# A nanobody meets a PaaX-like domain

## The binding face

We begin with a nanobody whose three binding loops, the CDRs, rest against the helices of its target, a transcriptional repressor PaaX-like C-terminal domain-containing protein from Enterobacterales.

Here is the starting design: QVQLQESGGGLVQAGGSLRLSCAASGSDSIFNFMDWDRQAPGKQRELVATIGSYGTTTYADSVKGRFTISRDNAKNTVYLQMNSLKPEDTAVYYCNAFRFTGDTDYEDYWGQGTQVTVSS

And here is the target: MEECWHLTEQNEMYEAFIALFRPLLPLLRDCDPSELTPDRCFQIQLLLIHFYRRVVLKDPLLPEELLPAHWAGQTARQLCINIYQRVSPGALAFVSER

Numbering runs sequentially along each chain, without an antibody scheme. Every structure, and every gain, loss or tie, is a computational estimate rather than a measurement.

In CDR1, F33 lies against target I18, R22 and T75, while D35 forms a salt bridge with that R22. In CDR2, Y54 sits by the target loop around H70, and T56 hydrogen-bonds to target E15. CDR3 spans two helical stretches: its residues 100 and 103 to 105 follow the target from Q78 to Q85, while its F98, Y106 and D108 cover target L25 and R29.

We judge each mutant against the working design, meaning the best one so far.

## The CDR2 tyrosine and the CDR3 loop

Our first mutant combines Y to F at position 54, D to S at 103 and D to E at 105. Y54 touches target E15, I18, H70, A72 and T75. Both aspartates hydrogen-bond through their backbones to target N82, and D103 also meets target I81. On evaluation, this binder is predicted to bind more weakly than the starting design. It has no reliable pose, so we cannot tell whether the missing hydroxyl or either aspartate swap is responsible.

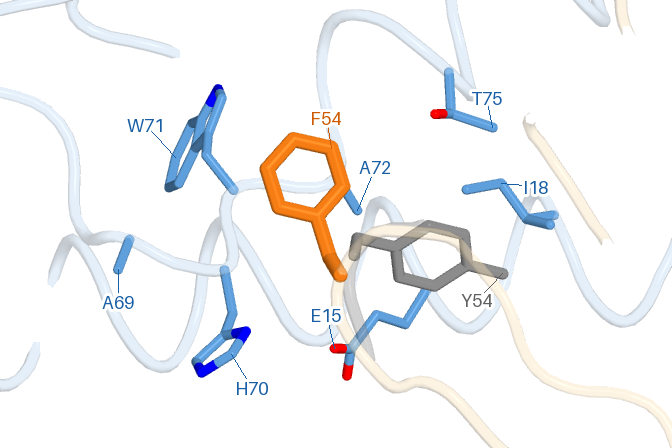
Y to F at position 54 is overlaid on the earlier pose, with the old side chain gray, the new one orange, and target residues, including E15, I18 and H70, blue. Only one of the repeated predictions is pictured each time, with dashes for its possible hydrogen bonds; only those that persist from model to model count as bonds in the text.

Next come Y to Q at position 54, G to F at 102 and Y to A at 106. Y54 has those same partners, G102 grazes target N82, and Y106 lies against target L25, R29 and R86, hydrogen-bonding to R29. Swap these in and we end up with a far weaker predicted binder. Its placement is uncertain. Losing two aromatic rings could cost packing, and replacing glycine could strain the loop.

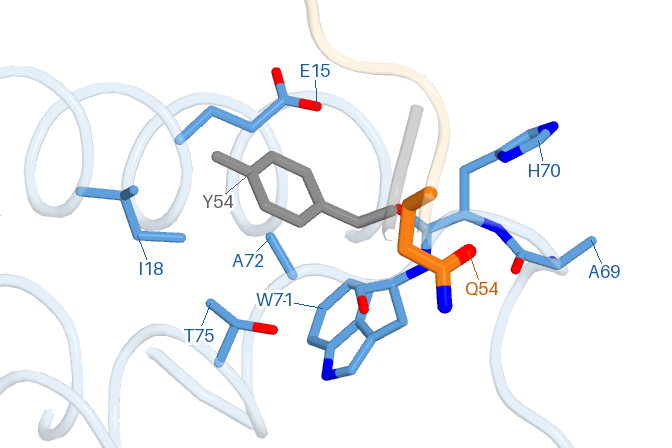
Y to Q at position 54 is overlaid on the earlier pose near target E15, I18 and H70.

Now take T to V at position 101, where the threonine has no lasting target contact. Predicted engagement intensifies, and this becomes the working design. The valine makes no lasting contact either, so direct contacts do not explain the gain. Perhaps trading a hydroxyl for a methyl changes how CDR3 settles.

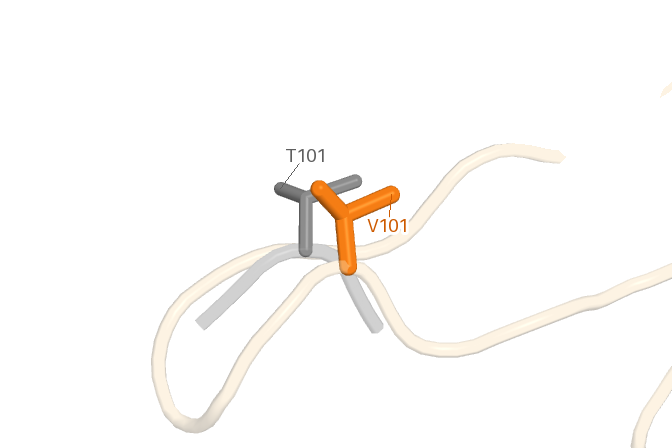
T to V at position 101 is shown with no target residue close enough to draw.

Then we have D to G at position 103. In the working design, this aspartate forms a salt bridge with target R77, alongside its contacts with I81 and N82. Where this swap is made, predicted affinity falls sharply, and no dependable pose emerges. Glycine removes the charge and adds backbone flexibility, and either could plausibly loosen the loop's hold.

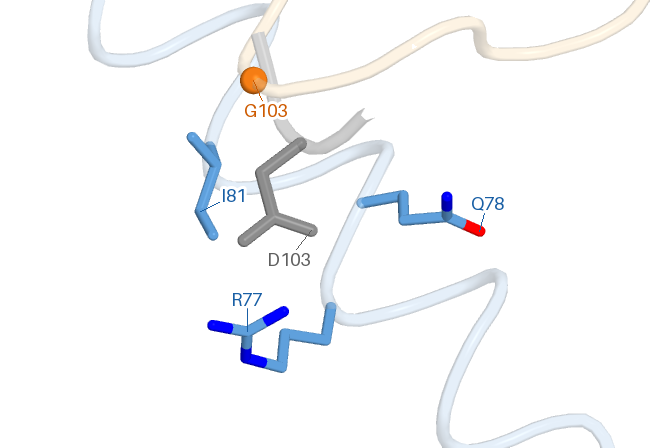
D to G at position 103 is overlaid on the earlier pose beside target R77, Q78 and I81.

## Around target R22, L25 and L79

This mutant carries T to S at position 50, F to D at 98 and D to L at 103. T50 brushes target R22, F98 rests on target L25, and D103 holds target R77, I81 and N82. Once evaluated, it is predicted to bind far more weakly than the working design.

S50 still brushes target R22, and D98 forms a salt bridge with it, but L103 only skims target N82. Elsewhere, binder F100 gains contact with target L25, and binder G102 loses a backbone hydrogen bond to target Q78. The new charge pair apparently cannot repay the combined losses.

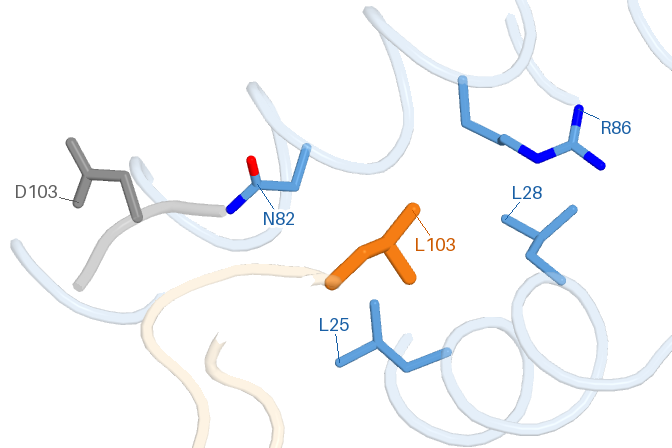
D to L at position 103 is shown with the old binder overlaid on the new pose, near target L25, L28, N82 and R86.

What about F to I at position 98 alone, replacing the ring that rests on target L25? Swap it in and the mutant is predicted to bind much like the working design, so we retain F98. I98 leans on target R22, and binder Y106 picks up target N82. Those contacts may offset what the ring supplied.

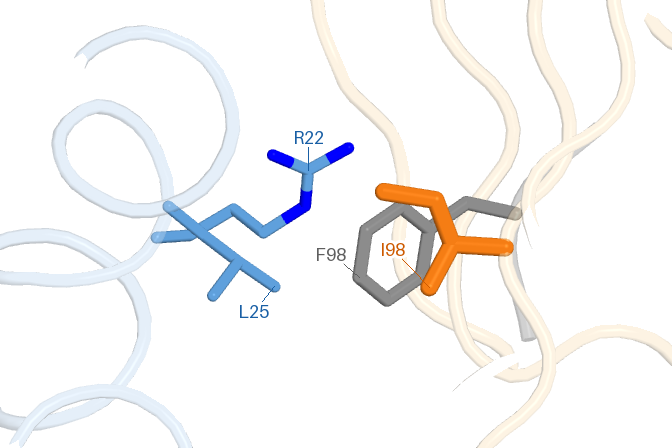
F to I at position 98 appears with target R22 and L25.

Two residues along, we try F to Y at position 100, where the ring lies against target Q78, L79 and N82. Modelled engagement wanes steeply, leaving no trustworthy pose. Tyrosine adds only a hydroxyl, which suggests a closely fitted site with little tolerance for extra size or polarity.

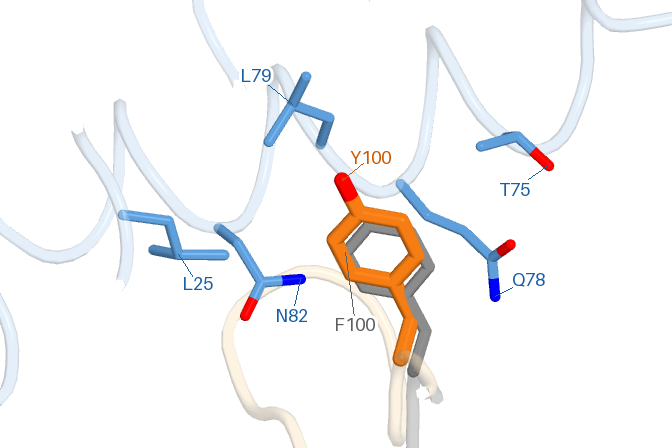
F to Y at position 100 is overlaid on the earlier pose among target L25, Q78, L79 and N82.

## The loop margins and the CDR3 phenylalanine

We move to S to L at position 53, a CDR2 residue without a persistent target partner. Where this swap is made, computed affinity climbs, and we carry it forward. The leucine also lacks a persistent partner, so the contacts leave this gain unexplained.

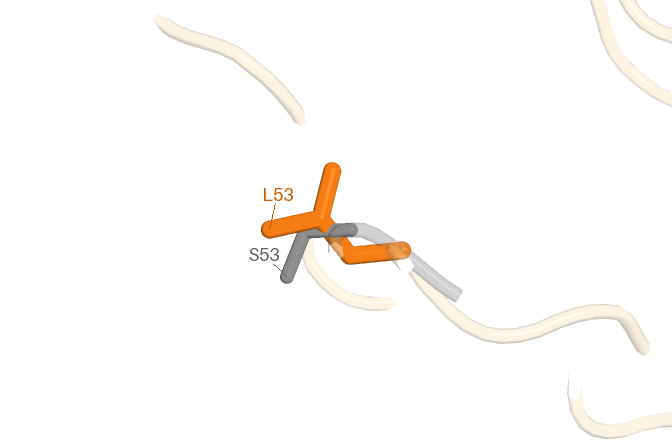
S to L at position 53 is shown with no target residue within drawing range.

Now consider I to P at position 30, G to A at 52 and D to T at 105. The first two make no regular target contact, and D105 by now only grazes target N82. We evaluate the trio, and it is predicted to bind more strongly than the working design, which it replaces.

P30 and A52 still make no regular contact, T105 still grazes target N82, and binder T56 actually loses its hydrogen bond to target E15. Proline and alanine restrict the backbone more than the residues they replace, so they might steady the loops, but no single swap can take the credit.

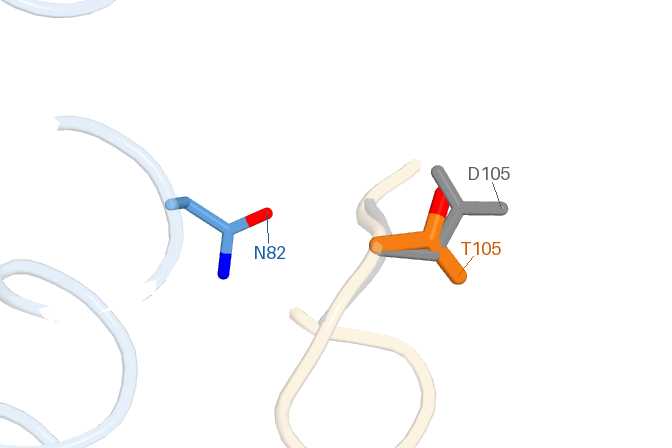
D to T at position 105 appears beside target N82.

Next is F to R at position 100, against target Q78, L79 and N82. Swap in arginine and the binder ends up far weaker in the prediction, with no settled pose. A flexible, charged chain is probably a poor substitute for a flat, nonpolar ring beside a leucine.

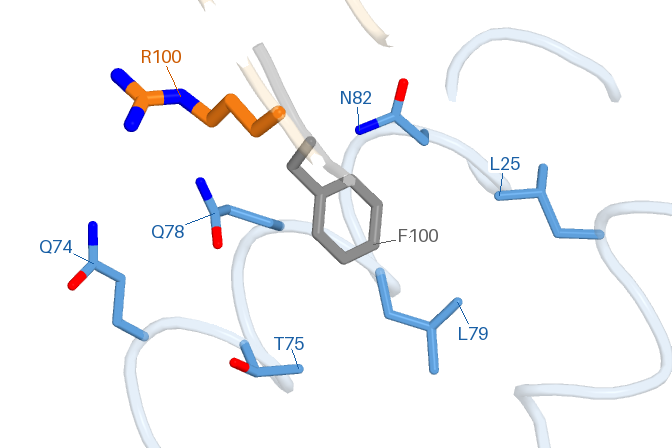
F to R at position 100 is overlaid on the earlier pose near target T75, Q78, L79 and N82.

In CDR1, we try S to R at position 29, where the serine has no sustained target contact. Predicted engagement persists essentially unchanged, and we keep the serine. The new arginine finds no sustained partner, which may be why so large a chemical change matters so little.

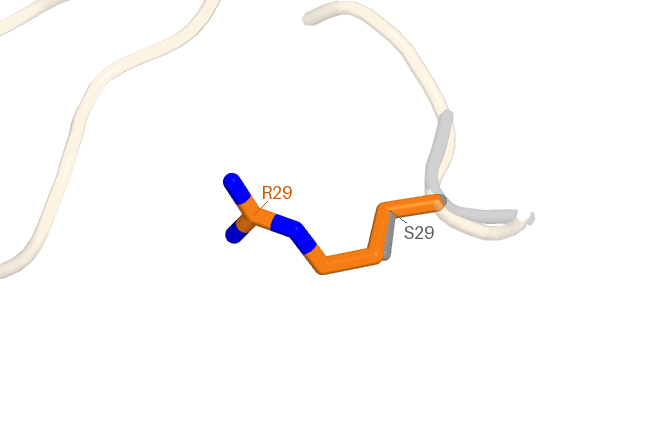
S to R at binder position 29 is shown with no target residue near enough to include.

Then comes F to L at position 100, again replacing the ring against target Q78, L79 and N82. With this swap made, expected affinity drops a long way, and the pose is uncertain. Leucine is nonpolar too, so hydrophobicity alone seems insufficient. The ring's size and flatness probably count.

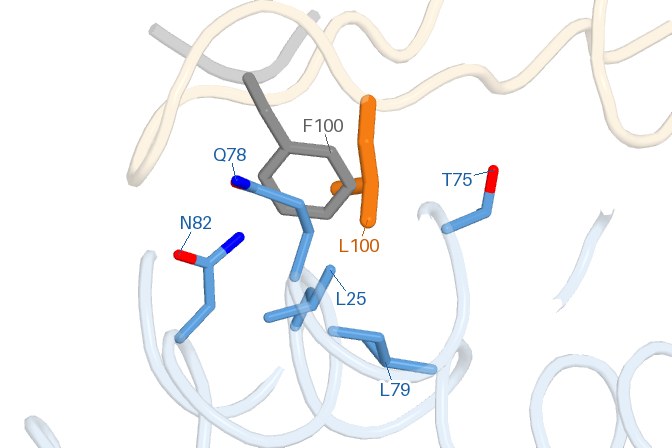
F to L at position 100 appears among target L25, T75, Q78, L79 and N82.

## Across both helical stretches

This mutant joins F to Y at position 33, L to S at 53 and D to N at 103. F33 touches target I18, R22 and T75, L53 has no steady partner, and D103 meets target R77, I81 and N82. Evaluation predicts far weaker binding than for the working design, without a credible pose. Undoing an earlier gain, neutralizing the aspartate and adding a hydroxyl to the ring could each contribute.

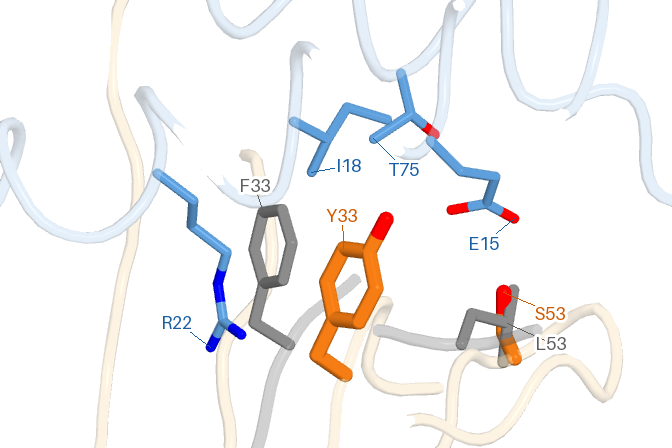
F to Y at position 33 and L to S at 53 appear with target E15, I18, R22 and T75.

Within CDR3, we combine N to W at position 96, F to H at 100 and T to S at 105. N96 skims target R22, F100 lies against target Q78, L79 and N82, and T105 brushes that N82. Put these in and we get a much weaker predicted binder that cannot be placed reliably. Histidine's smaller, more polar ring may fit poorly, though the bulky tryptophan or the serine could also matter.

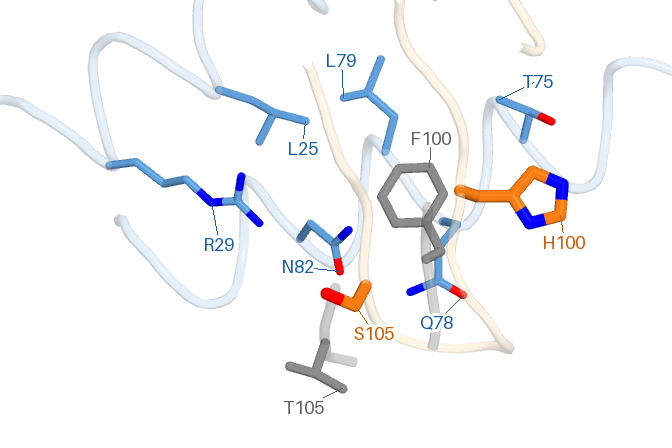
F to H at position 100 and T to S at 105 appear with target L25, R29, Q78, L79 and N82.

Now take N to V at position 32, F to L at 33 and T to P at 57. N32 lightly touches target T75 and Q78, F33 covers target I18, R22 and T75, and T57 just reaches target A19. Computed engagement wanes greatly, and the pose is unresolved. Lost ring packing is one possible cause, and a backbone distorted by proline is another.

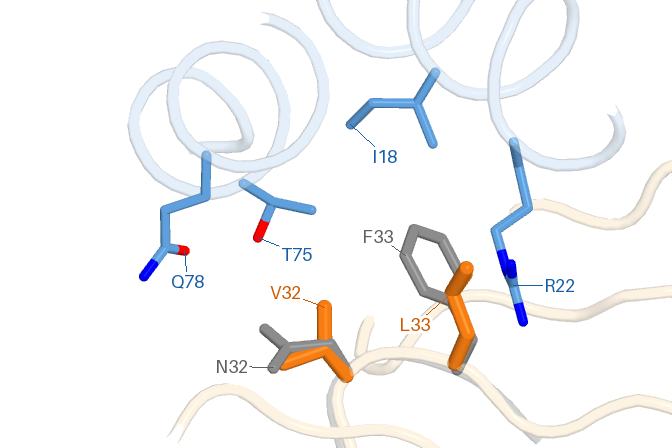
F to L at position 33 and N to V at 32 are overlaid on the earlier pose near target I18, R22, T75 and Q78.

We turn to D to Y at position 103, the partner of target R77, I81 and N82. Where tyrosine goes in, predicted affinity falls steeply, with no convincing pose. Both tiny glycine and bulky tyrosine fare badly here, suggesting that the site favors a compact, negative side chain facing the arginine.

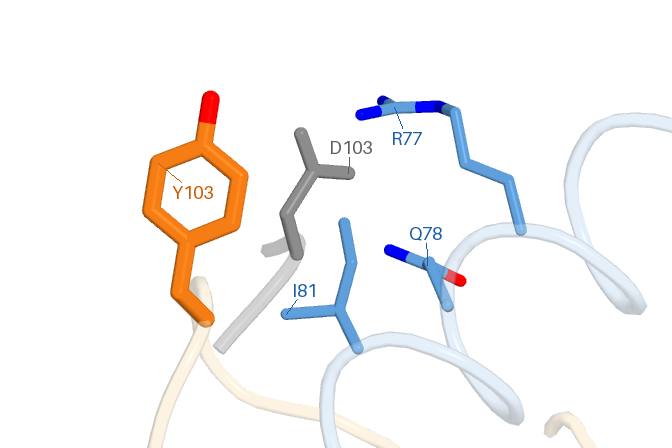
D to Y at position 103 appears beside target R77, Q78 and I81.

Here is F to D at position 33, replacing the ring on target I18, R22 and T75. Evaluated alone, this swap gives far weaker predicted binding than the working design. No firm pose results. An acid might pair with the arginine, but it probably cannot replace the ring's broad packing surface.

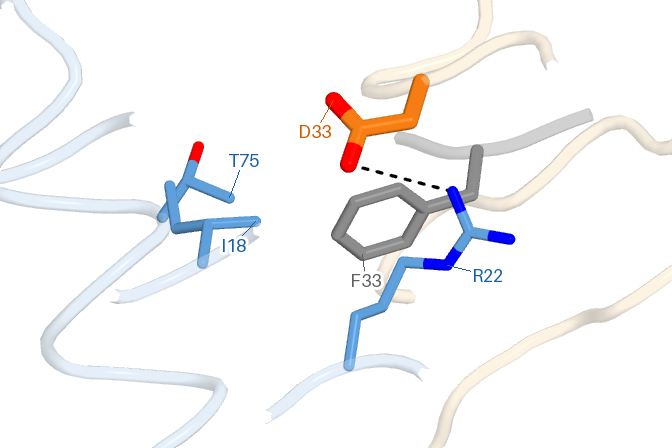
F to D at position 33 appears with target I18, R22 and T75.

Consider Y to T at position 54, F to N at 100 and T to L at 104. Y54 now rests only on target H70, F100 meets target Q78, L79 and N82, and T104 touches target Q85 and hydrogen-bonds to it through its own backbone. Swap these in and the binder is expected to end up far weaker. There is no reliable pose to inspect. Losing F100 could be enough, judging by the single swaps there, but this mutant cannot isolate it.

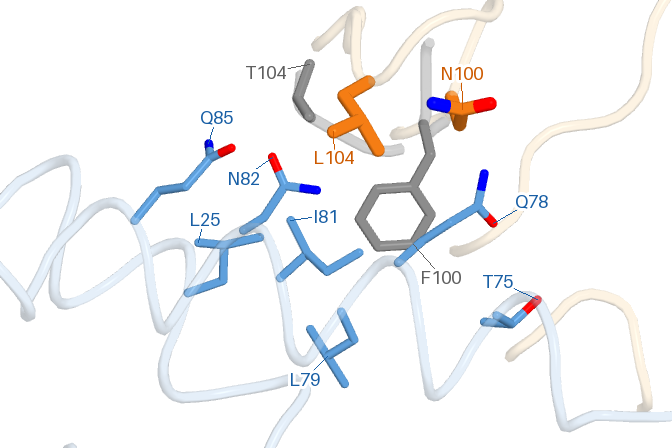
F to N at position 100 and T to L at 104 are overlaid on the earlier pose near target Q78, L79, N82 and Q85.

## The whole interface

The best design overall carries I to P at position 30, G to A at 52, S to L at 53, T to V at 101 and D to T at 105. It is predicted to bind far better than the start, and its interface is modelled with confidence.

Here is its sequence: QVQLQESGGGLVQAGGSLRLSCAASGSDSPFNFMDWDRQAPGKQRELVATIALYGTTTYADSVKGRFTISRDNAKNTVYLQMNSLKPEDTAVYYCNAFRFVGDTTYEDYWGQGTQVTVSS

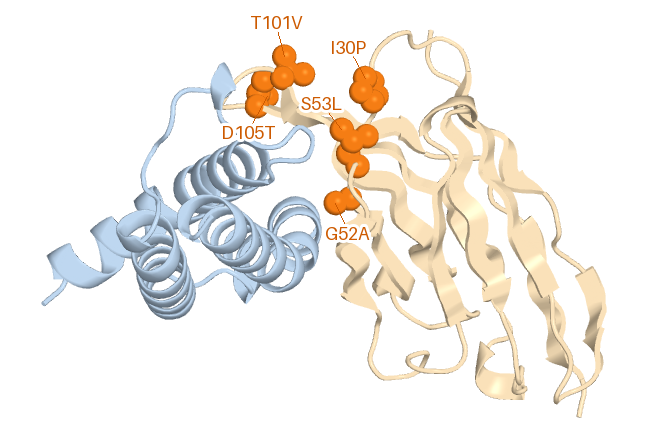
The final complex shows the target in pale blue and the binder in pale orange, with side chains changed from the start as orange spheres.

So what does this target want? The predictions favor phenylalanine at binder position 100 against target Q78, L79 and N82, aspartate at 103 facing target R77, and a nonpolar ring at 33 over target I18, R22 and T75. Position 98 accepts either phenylalanine or isoleucine.

Around these, the best model pairs binder D35 and D108 with target R22 and R29 respectively. It also sets binder Y106 against target L25 and R29, Y54 against target H70, and T104 against target Q85, while binder L47, T56 and T58 line the target helix from E15 to P23. None of these supporting positions is tested alone.

The predictions argue against replacing F100, even with tyrosine or leucine, against removing the acid at 103, and against putting an acid at 33. They favor keeping those anchors and varying nearby loop positions with little or no target contact, where valine at 101, leucine at 53 and the combination of P30, A52 and T105 bring the computed gains.